Binding this face of the Nocardioides chemotaxis protein CheW means satisfying two kinds of chemistry at once. Nonpolar side chains that favor burial lie among aspartates and glutamates, which are costly to strip of water unless they get a polar partner. All structures and binding effects described here were computed, and none was measured.

The target sequence: MTPTTHLHASPTPWVPVDVQTQYCTFAVDGLLFGVPITQVQEVLRWQPLTPVPLASEQVRGLLNLRGQIVTAVCLRRCLGRPFPDDGDPPLNVVVRSAGEAVSLLVDEVGDVVDTAGHELLPAPANLPAPVRDLLQGVVALPEAILLVLDVDRTVGVPLENPAGGTP

The starting binder, a nanobody: QVQLVESGGGLVQPGGSLRLSCAASGIFVRLFPRGWYRQAPGKQRELVARSKSRGSAEYADSVKGRFTISRDNDKSTVYLQMNSLKPEDTAVYYCNIINLGLGPPFQQESWGQGTQVTVSS

Numbering runs sequentially along each chain, without an antibody scheme. A script chose the mutations, and each variant was made from and compared with the best design so far, the incumbent.

G26R computed as negative for binding against the starting design. Gly26, in CDR1, had only grazed target Glu143. An arginine might seem to suit that acid, but the variant could not be placed reliably, and the contacts left the loss unexplained.

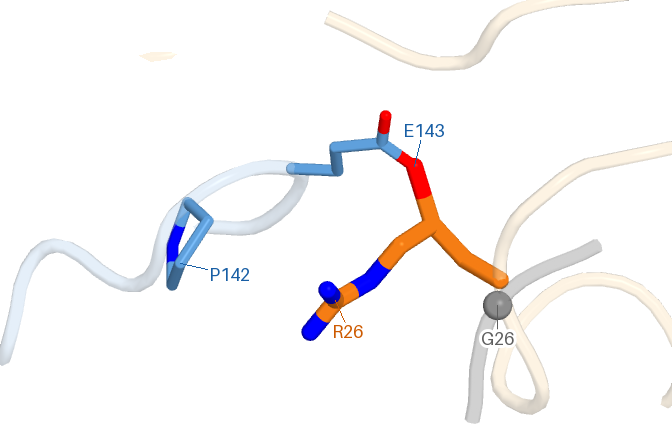
G26R near target Pro142 and Glu143, with the old residue gray, the new one orange and the target blue. In every panel, a dashed line is a polar contact in that particular model; some don't hold up in repeat predictions, and the text doesn't count them.

R54L was predicted to come out behind the incumbent. Arg54, in CDR2, had hydrogen-bonded to the backbone of target Asp88, Pro89 and Asp107. A leucine side chain cannot donate such bonds, which probably explains why no convincing complex emerged.

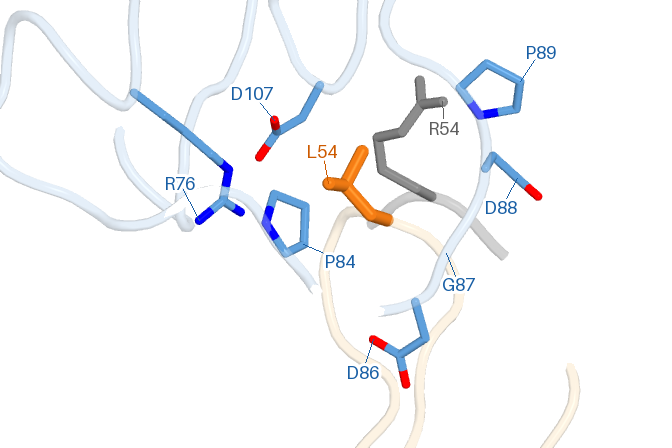
R54L with target Asp88, Pro89 and Asp107.

Q108Y was classed as strongly affinity-enhancing in the prediction and became the incumbent. Gln108, in CDR3, had lacked a steady partner, whereas the tyrosine lay against target Ala144 and hydrogen-bonded to the backbone of Ile145. A rigid ring with a polar tip plausibly suited this mix of nonpolar surface and exposed backbone. CDR1 packing also broadened, although binder Arg30 and Arg54 gave up some backbone bonding.

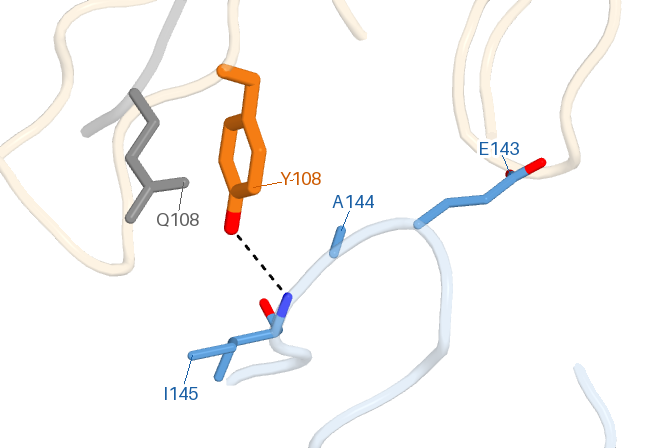
Q108Y with target Glu143, Ala144 and Ile145.

Following L31F+F32M+F106R, modelled binding was severely impaired, with no dependable placement. Binder Leu31 and Phe32 had covered the strands around target Leu32, while Phe106 in CDR3 met target Leu127, Ile145 and Leu147. A charge in that greasy patch was a likely cost, though it was not isolated.

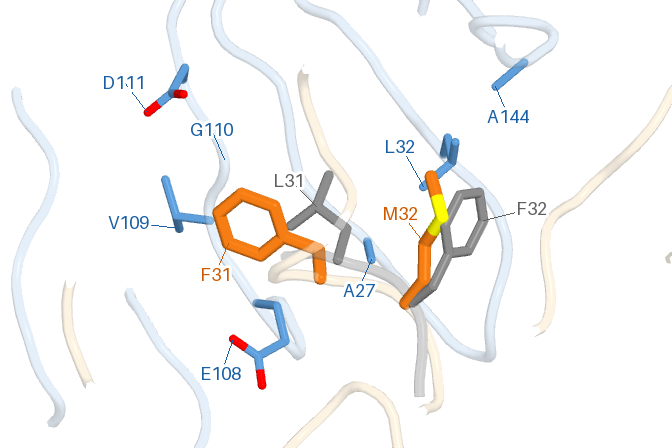
L31F+F32M laid onto the earlier pose, with target Ala27, Leu32 and Glu108.

With F28G+L102I+P104E, the predicted association deteriorated sharply and lost definition. Glycine removed the CDR1 ring nestled among target Leu32, Val113, Leu141 and Ala144, presumably a heavy loss. The CDR3 mutations may have contributed, since Leu102 had rested on target Leu31 and Pro128, and Pro104 had brushed target Asn126.

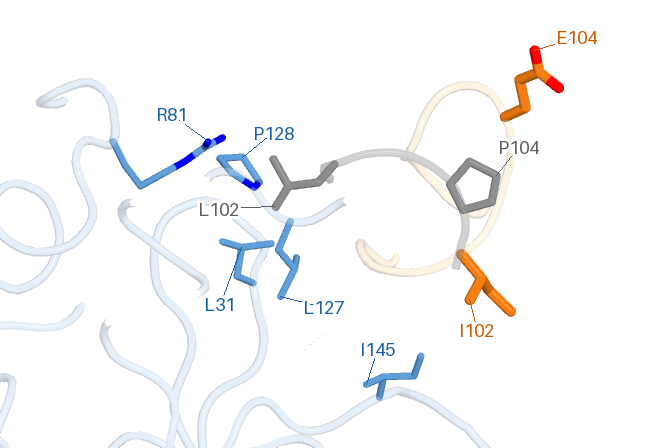
L102I+P104E laid onto the earlier pose, with target Leu31, Leu127 and Pro128.

F32M+S53A+R54Y computed as strongly negative for binding and gave no trustworthy geometry. Binder Ser53 had been marginal, but Phe32 had touched target Leu32, and Arg54 had formed a salt bridge with target Asp107 that a neutral tyrosine could not reproduce.

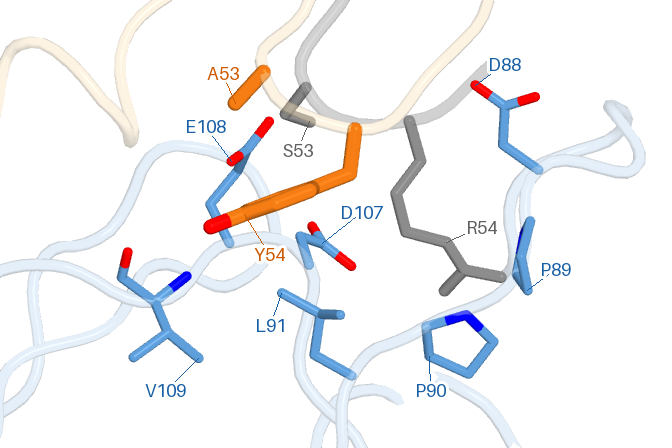
S53A+R54Y laid onto the earlier pose, with target Asp88, Asp107 and Glu108.

G26V+R30K+L102Y was predicted to fall far behind the incumbent. Lysine kept the charge of binder Arg30 but not the forked guanidinium that had paired with target Asp111, and tyrosine added bulk beside target Leu31 and Pro128. Without a reliable structure, neither effect could be separated from the loss of flexible Gly26.

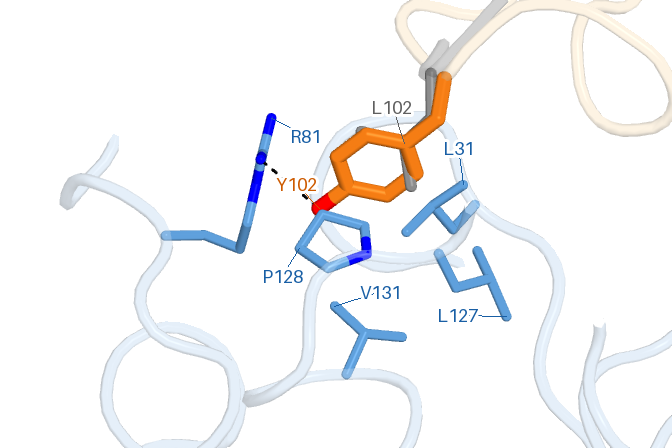
L102Y with target Leu31, Arg81 and Pro128.

Q107G was classed as reducing predicted affinity. Gln107, in CDR3, had no steady contact, and the glycine merely skimmed target Gly30. The cost seemed indirect: binder Phe32 and Phe106 gained packing, but Phe28 lost target Thr25, and binder Leu31 lost target Ala27 and Val109.

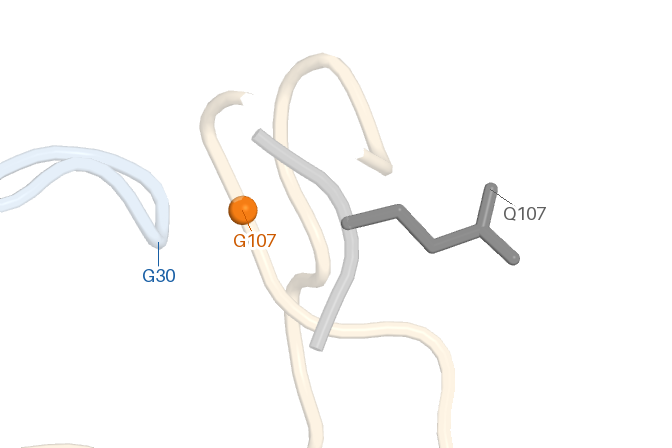
Q107G beside target Gly30.

Following G26S+R30H+R54F, the complex showed greatly impaired binding in the model and could not be positioned with confidence. Along with Gly26, the binder lost the arginines that had bridged to target Asp111 and Asp107. Phenylalanine and a mostly neutral histidine were probably poor partners for those carboxylates.

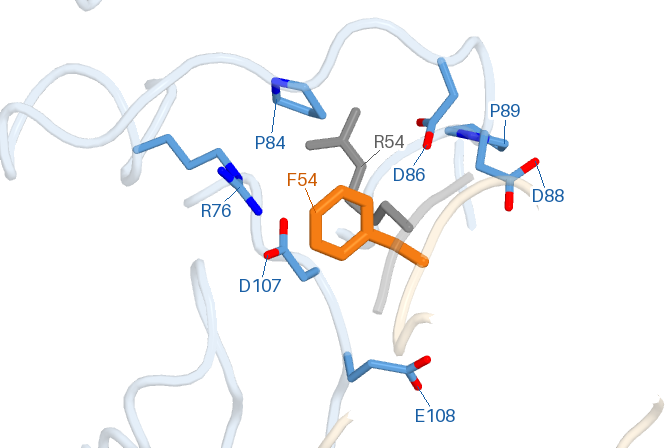
R54F laid onto the earlier pose, with target Arg76, Asp88 and Asp107.

With F32Y+L102I+P104T, the computed association worsened greatly. The mutations added a hydroxyl near target Leu32, moved a methyl branch near target Leu31 and Pro128, and removed a proline restraint from CDR3. No credible complex remained to show which mattered.

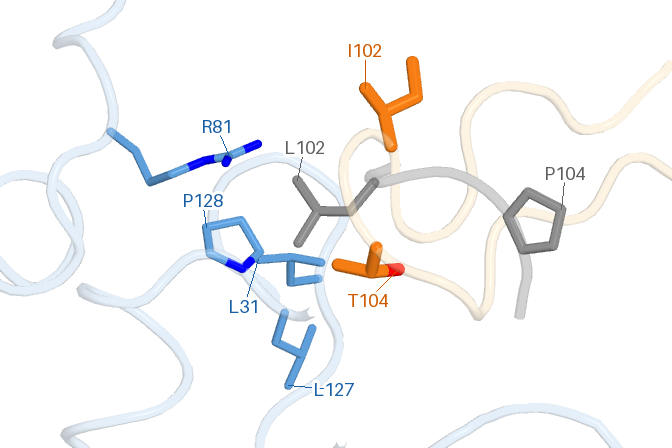
L102I+P104T with target Leu31, Arg81, Leu127 and Pro128.

F28W+R54N+G55R computed as strongly negative against the incumbent. Trp28 kept much of the hydrophobic seat and bonded to the backbone of target Pro142. However, Asn54 lost the salt bridge to target Asp107, and Arg55, only glancing off target Pro89, did not replace it. Binder Tyr108 also lost its bond to target Ile145.

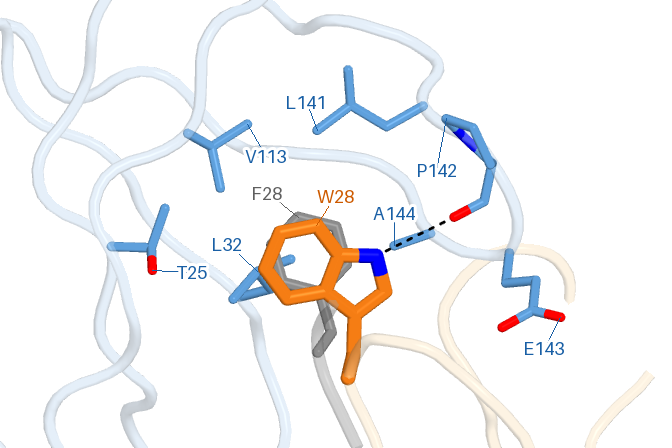
F28W with target Leu32, Val113, Leu141 and Pro142.

L31F+N99T+Y108R was predicted to trail the incumbent. Binder Phe31 preserved most of the leucine's contacts, so the damage more likely lay in CDR3. Thr99 lost the asparagine's bond to the backbone of target Gly30, and Arg108 kept none of the tyrosine's hold on target Ala144 and Ile145.

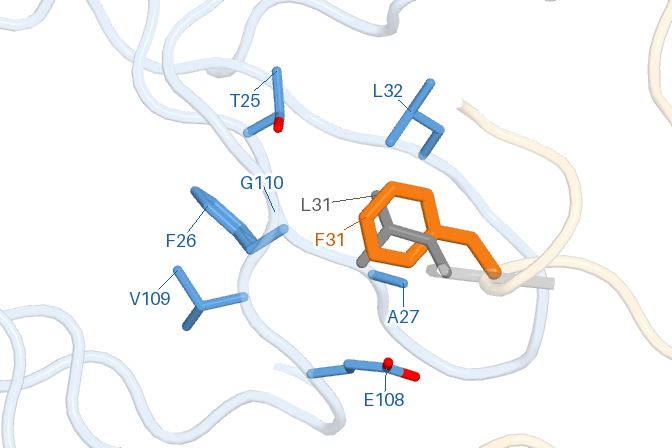
L31F with target Ala27, Leu32, Glu108 and Gly110.

L31V+F32P+L102F was classed as sharply reducing predicted affinity, with no settled binding mode. Valine shortened a side chain that had reached from target Ala27 to Gly110, proline removed the ring on target Leu32, and phenylalanine enlarged the residue facing target Pro128. Any of these could have spoiled the fit.

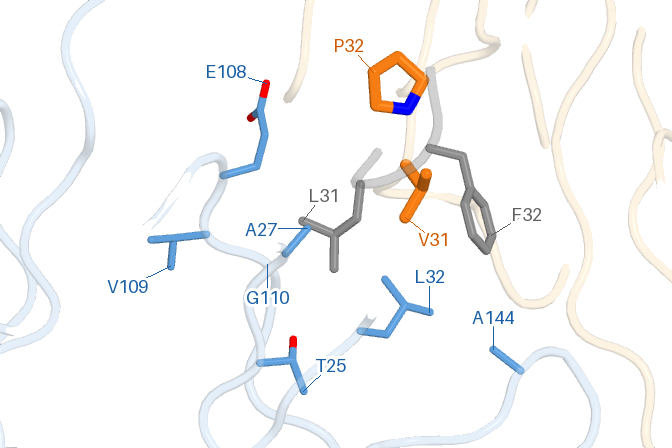
L31V+F32P laid onto the earlier pose, with target Ala27, Leu32 and Gly110.

Following K52S+I98G+L100P, modelled binding improved greatly, and all three were carried forward. None of the old residues had a steady contact in the incumbent. Ser52, in CDR2, now sat against target Asp86 and hydrogen-bonded to Asp88, a short hydroxyl engaging an acidic loop that the lysine had not. Gly98 and Pro100 made no lasting contact but may have reshaped CDR3, and binder Gln1 gained a backbone bond to target Pro142. The credit could not be divided.

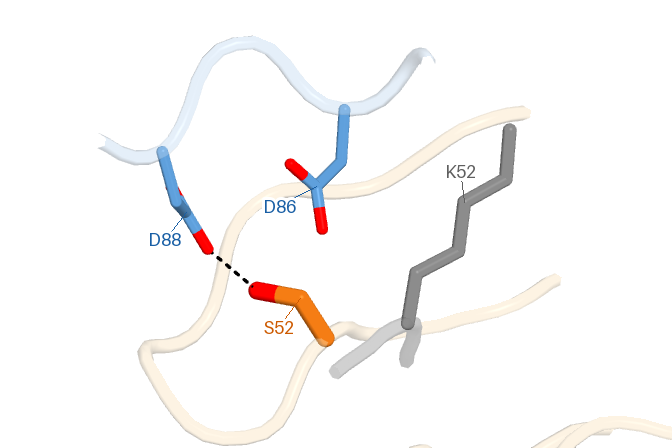
K52S with target Asp86 and Asp88.

With V29A+R34M+Q107G, the predicted association improved, giving a new incumbent. In CDR1, Ala29 only brushed target Glu143 and Met34 had no steady partner. Binder Gln107 had by now bonded to the backbone of target Asp29; glycine gave that up, and binder Leu102 paired with that backbone instead. Framework Lys75 regained a salt bridge to target Glu108. Since Q107G alone had earlier been unfavorable, either its context mattered or its companions outweighed it.

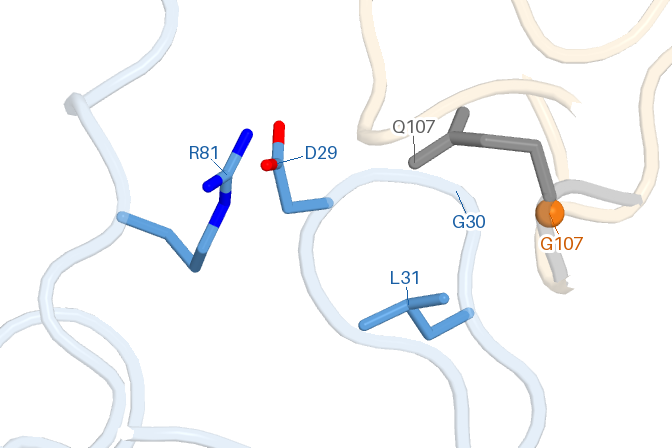
Q107G with target Asp29, Gly30, Leu31 and Arg81.

G26L+L31I+G101S computed as strongly negative for binding. Leu26 met target Glu143, Ile31 traded target Gly110 for Ala27, and Ser101 bonded to the backbone of target Asp29. These gains apparently did not repay the loss of Phe28's packing and backbone bond with target Glu143, or of the Lys75 salt bridge.

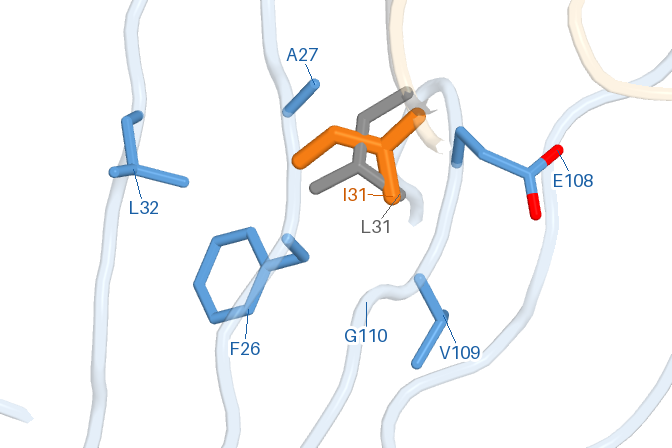
L31I with target Ala27, Glu108 and Gly110.

L31I+R54S+G101H was predicted to finish far behind the incumbent, and the binder shifted on the target. Ser54 kept none of the arginine's contacts with target Asp88, Pro89, Leu91 and Asp107, Ile31 retained only target Gly110, and His101 found no partner. The Lys75 salt bridge and the Leu102 backbone bond also disappeared.

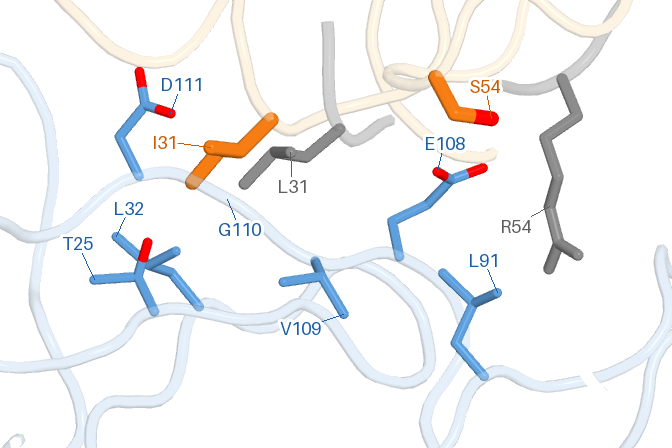
L31I+R54S with target Leu91, Glu108 and Gly110.

P100W was classed as affinity-reducing in the model. The proline had lightly touched target Asp29 and Gly30, while the indole lay against Asp29 and Pro84. The backbone bond to Asp29 moved from binder Leu102 to Gly101 and the Lys75 salt bridge broke, suggesting that the extra bulk disturbed a better arrangement.

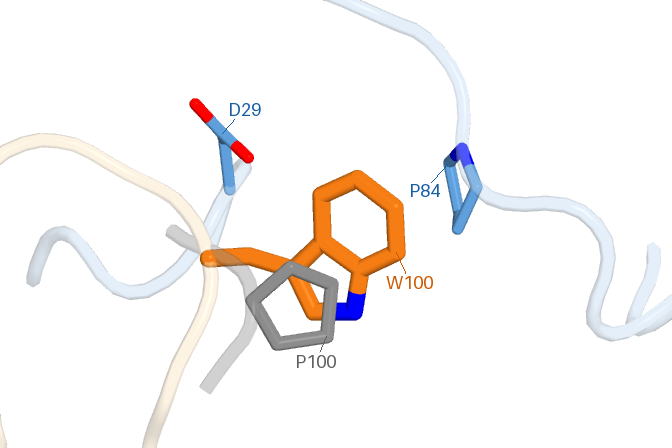
P100W with target Asp29 and Pro84.

The best design overall thus carried V29A+R34M+K52S+I98G+L100P+Q107G+Q108Y. It was predicted to bind far better than the start, through a confidently modelled interface.

Its sequence: QVQLVESGGGLVQPGGSLRLSCAASGIFARLFPMGWYRQAPGKQRELVARSSSRGSAEYADSVKGRFTISRDNDKSTVYLQMNSLKPEDTAVYYCNIGNPGLGPPFGYESWGQGTQVTVSS

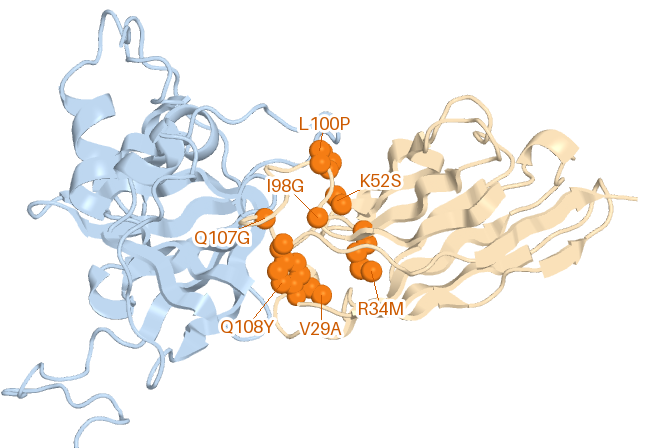
The final complex, with CheW pale blue, the binder pale orange and side chains that differ from the start as orange spheres.

The predictions favored a hydrophobic center with a precisely placed polar rim. In the center, binder Phe28 filled the patch around target Val113 and Leu141, binder Leu31 and Phe32 covered the adjoining strands, and Leu102 and Phe106 reached target Pro128 and Ile145, respectively. Tyrosine at binder position 108 was the only gain isolated by a single mutation, and it ended against target Glu143 and Ala144.

At the rim, they favored arginine at binder position 54 to bond with the target backbone, positive Arg30 and Lys75 opposite target Asp111 and Glu108, and small hydroxyls at 52, 53 and 56 for target Asp88 and Glu108. They disfavored replacing Arg54, arginine in place of Gly26 and tryptophan at 100. Variants that altered the central hydrophobic residues also lost, though always with other mutations aboard, and new contacts were no guarantee of better predicted binding.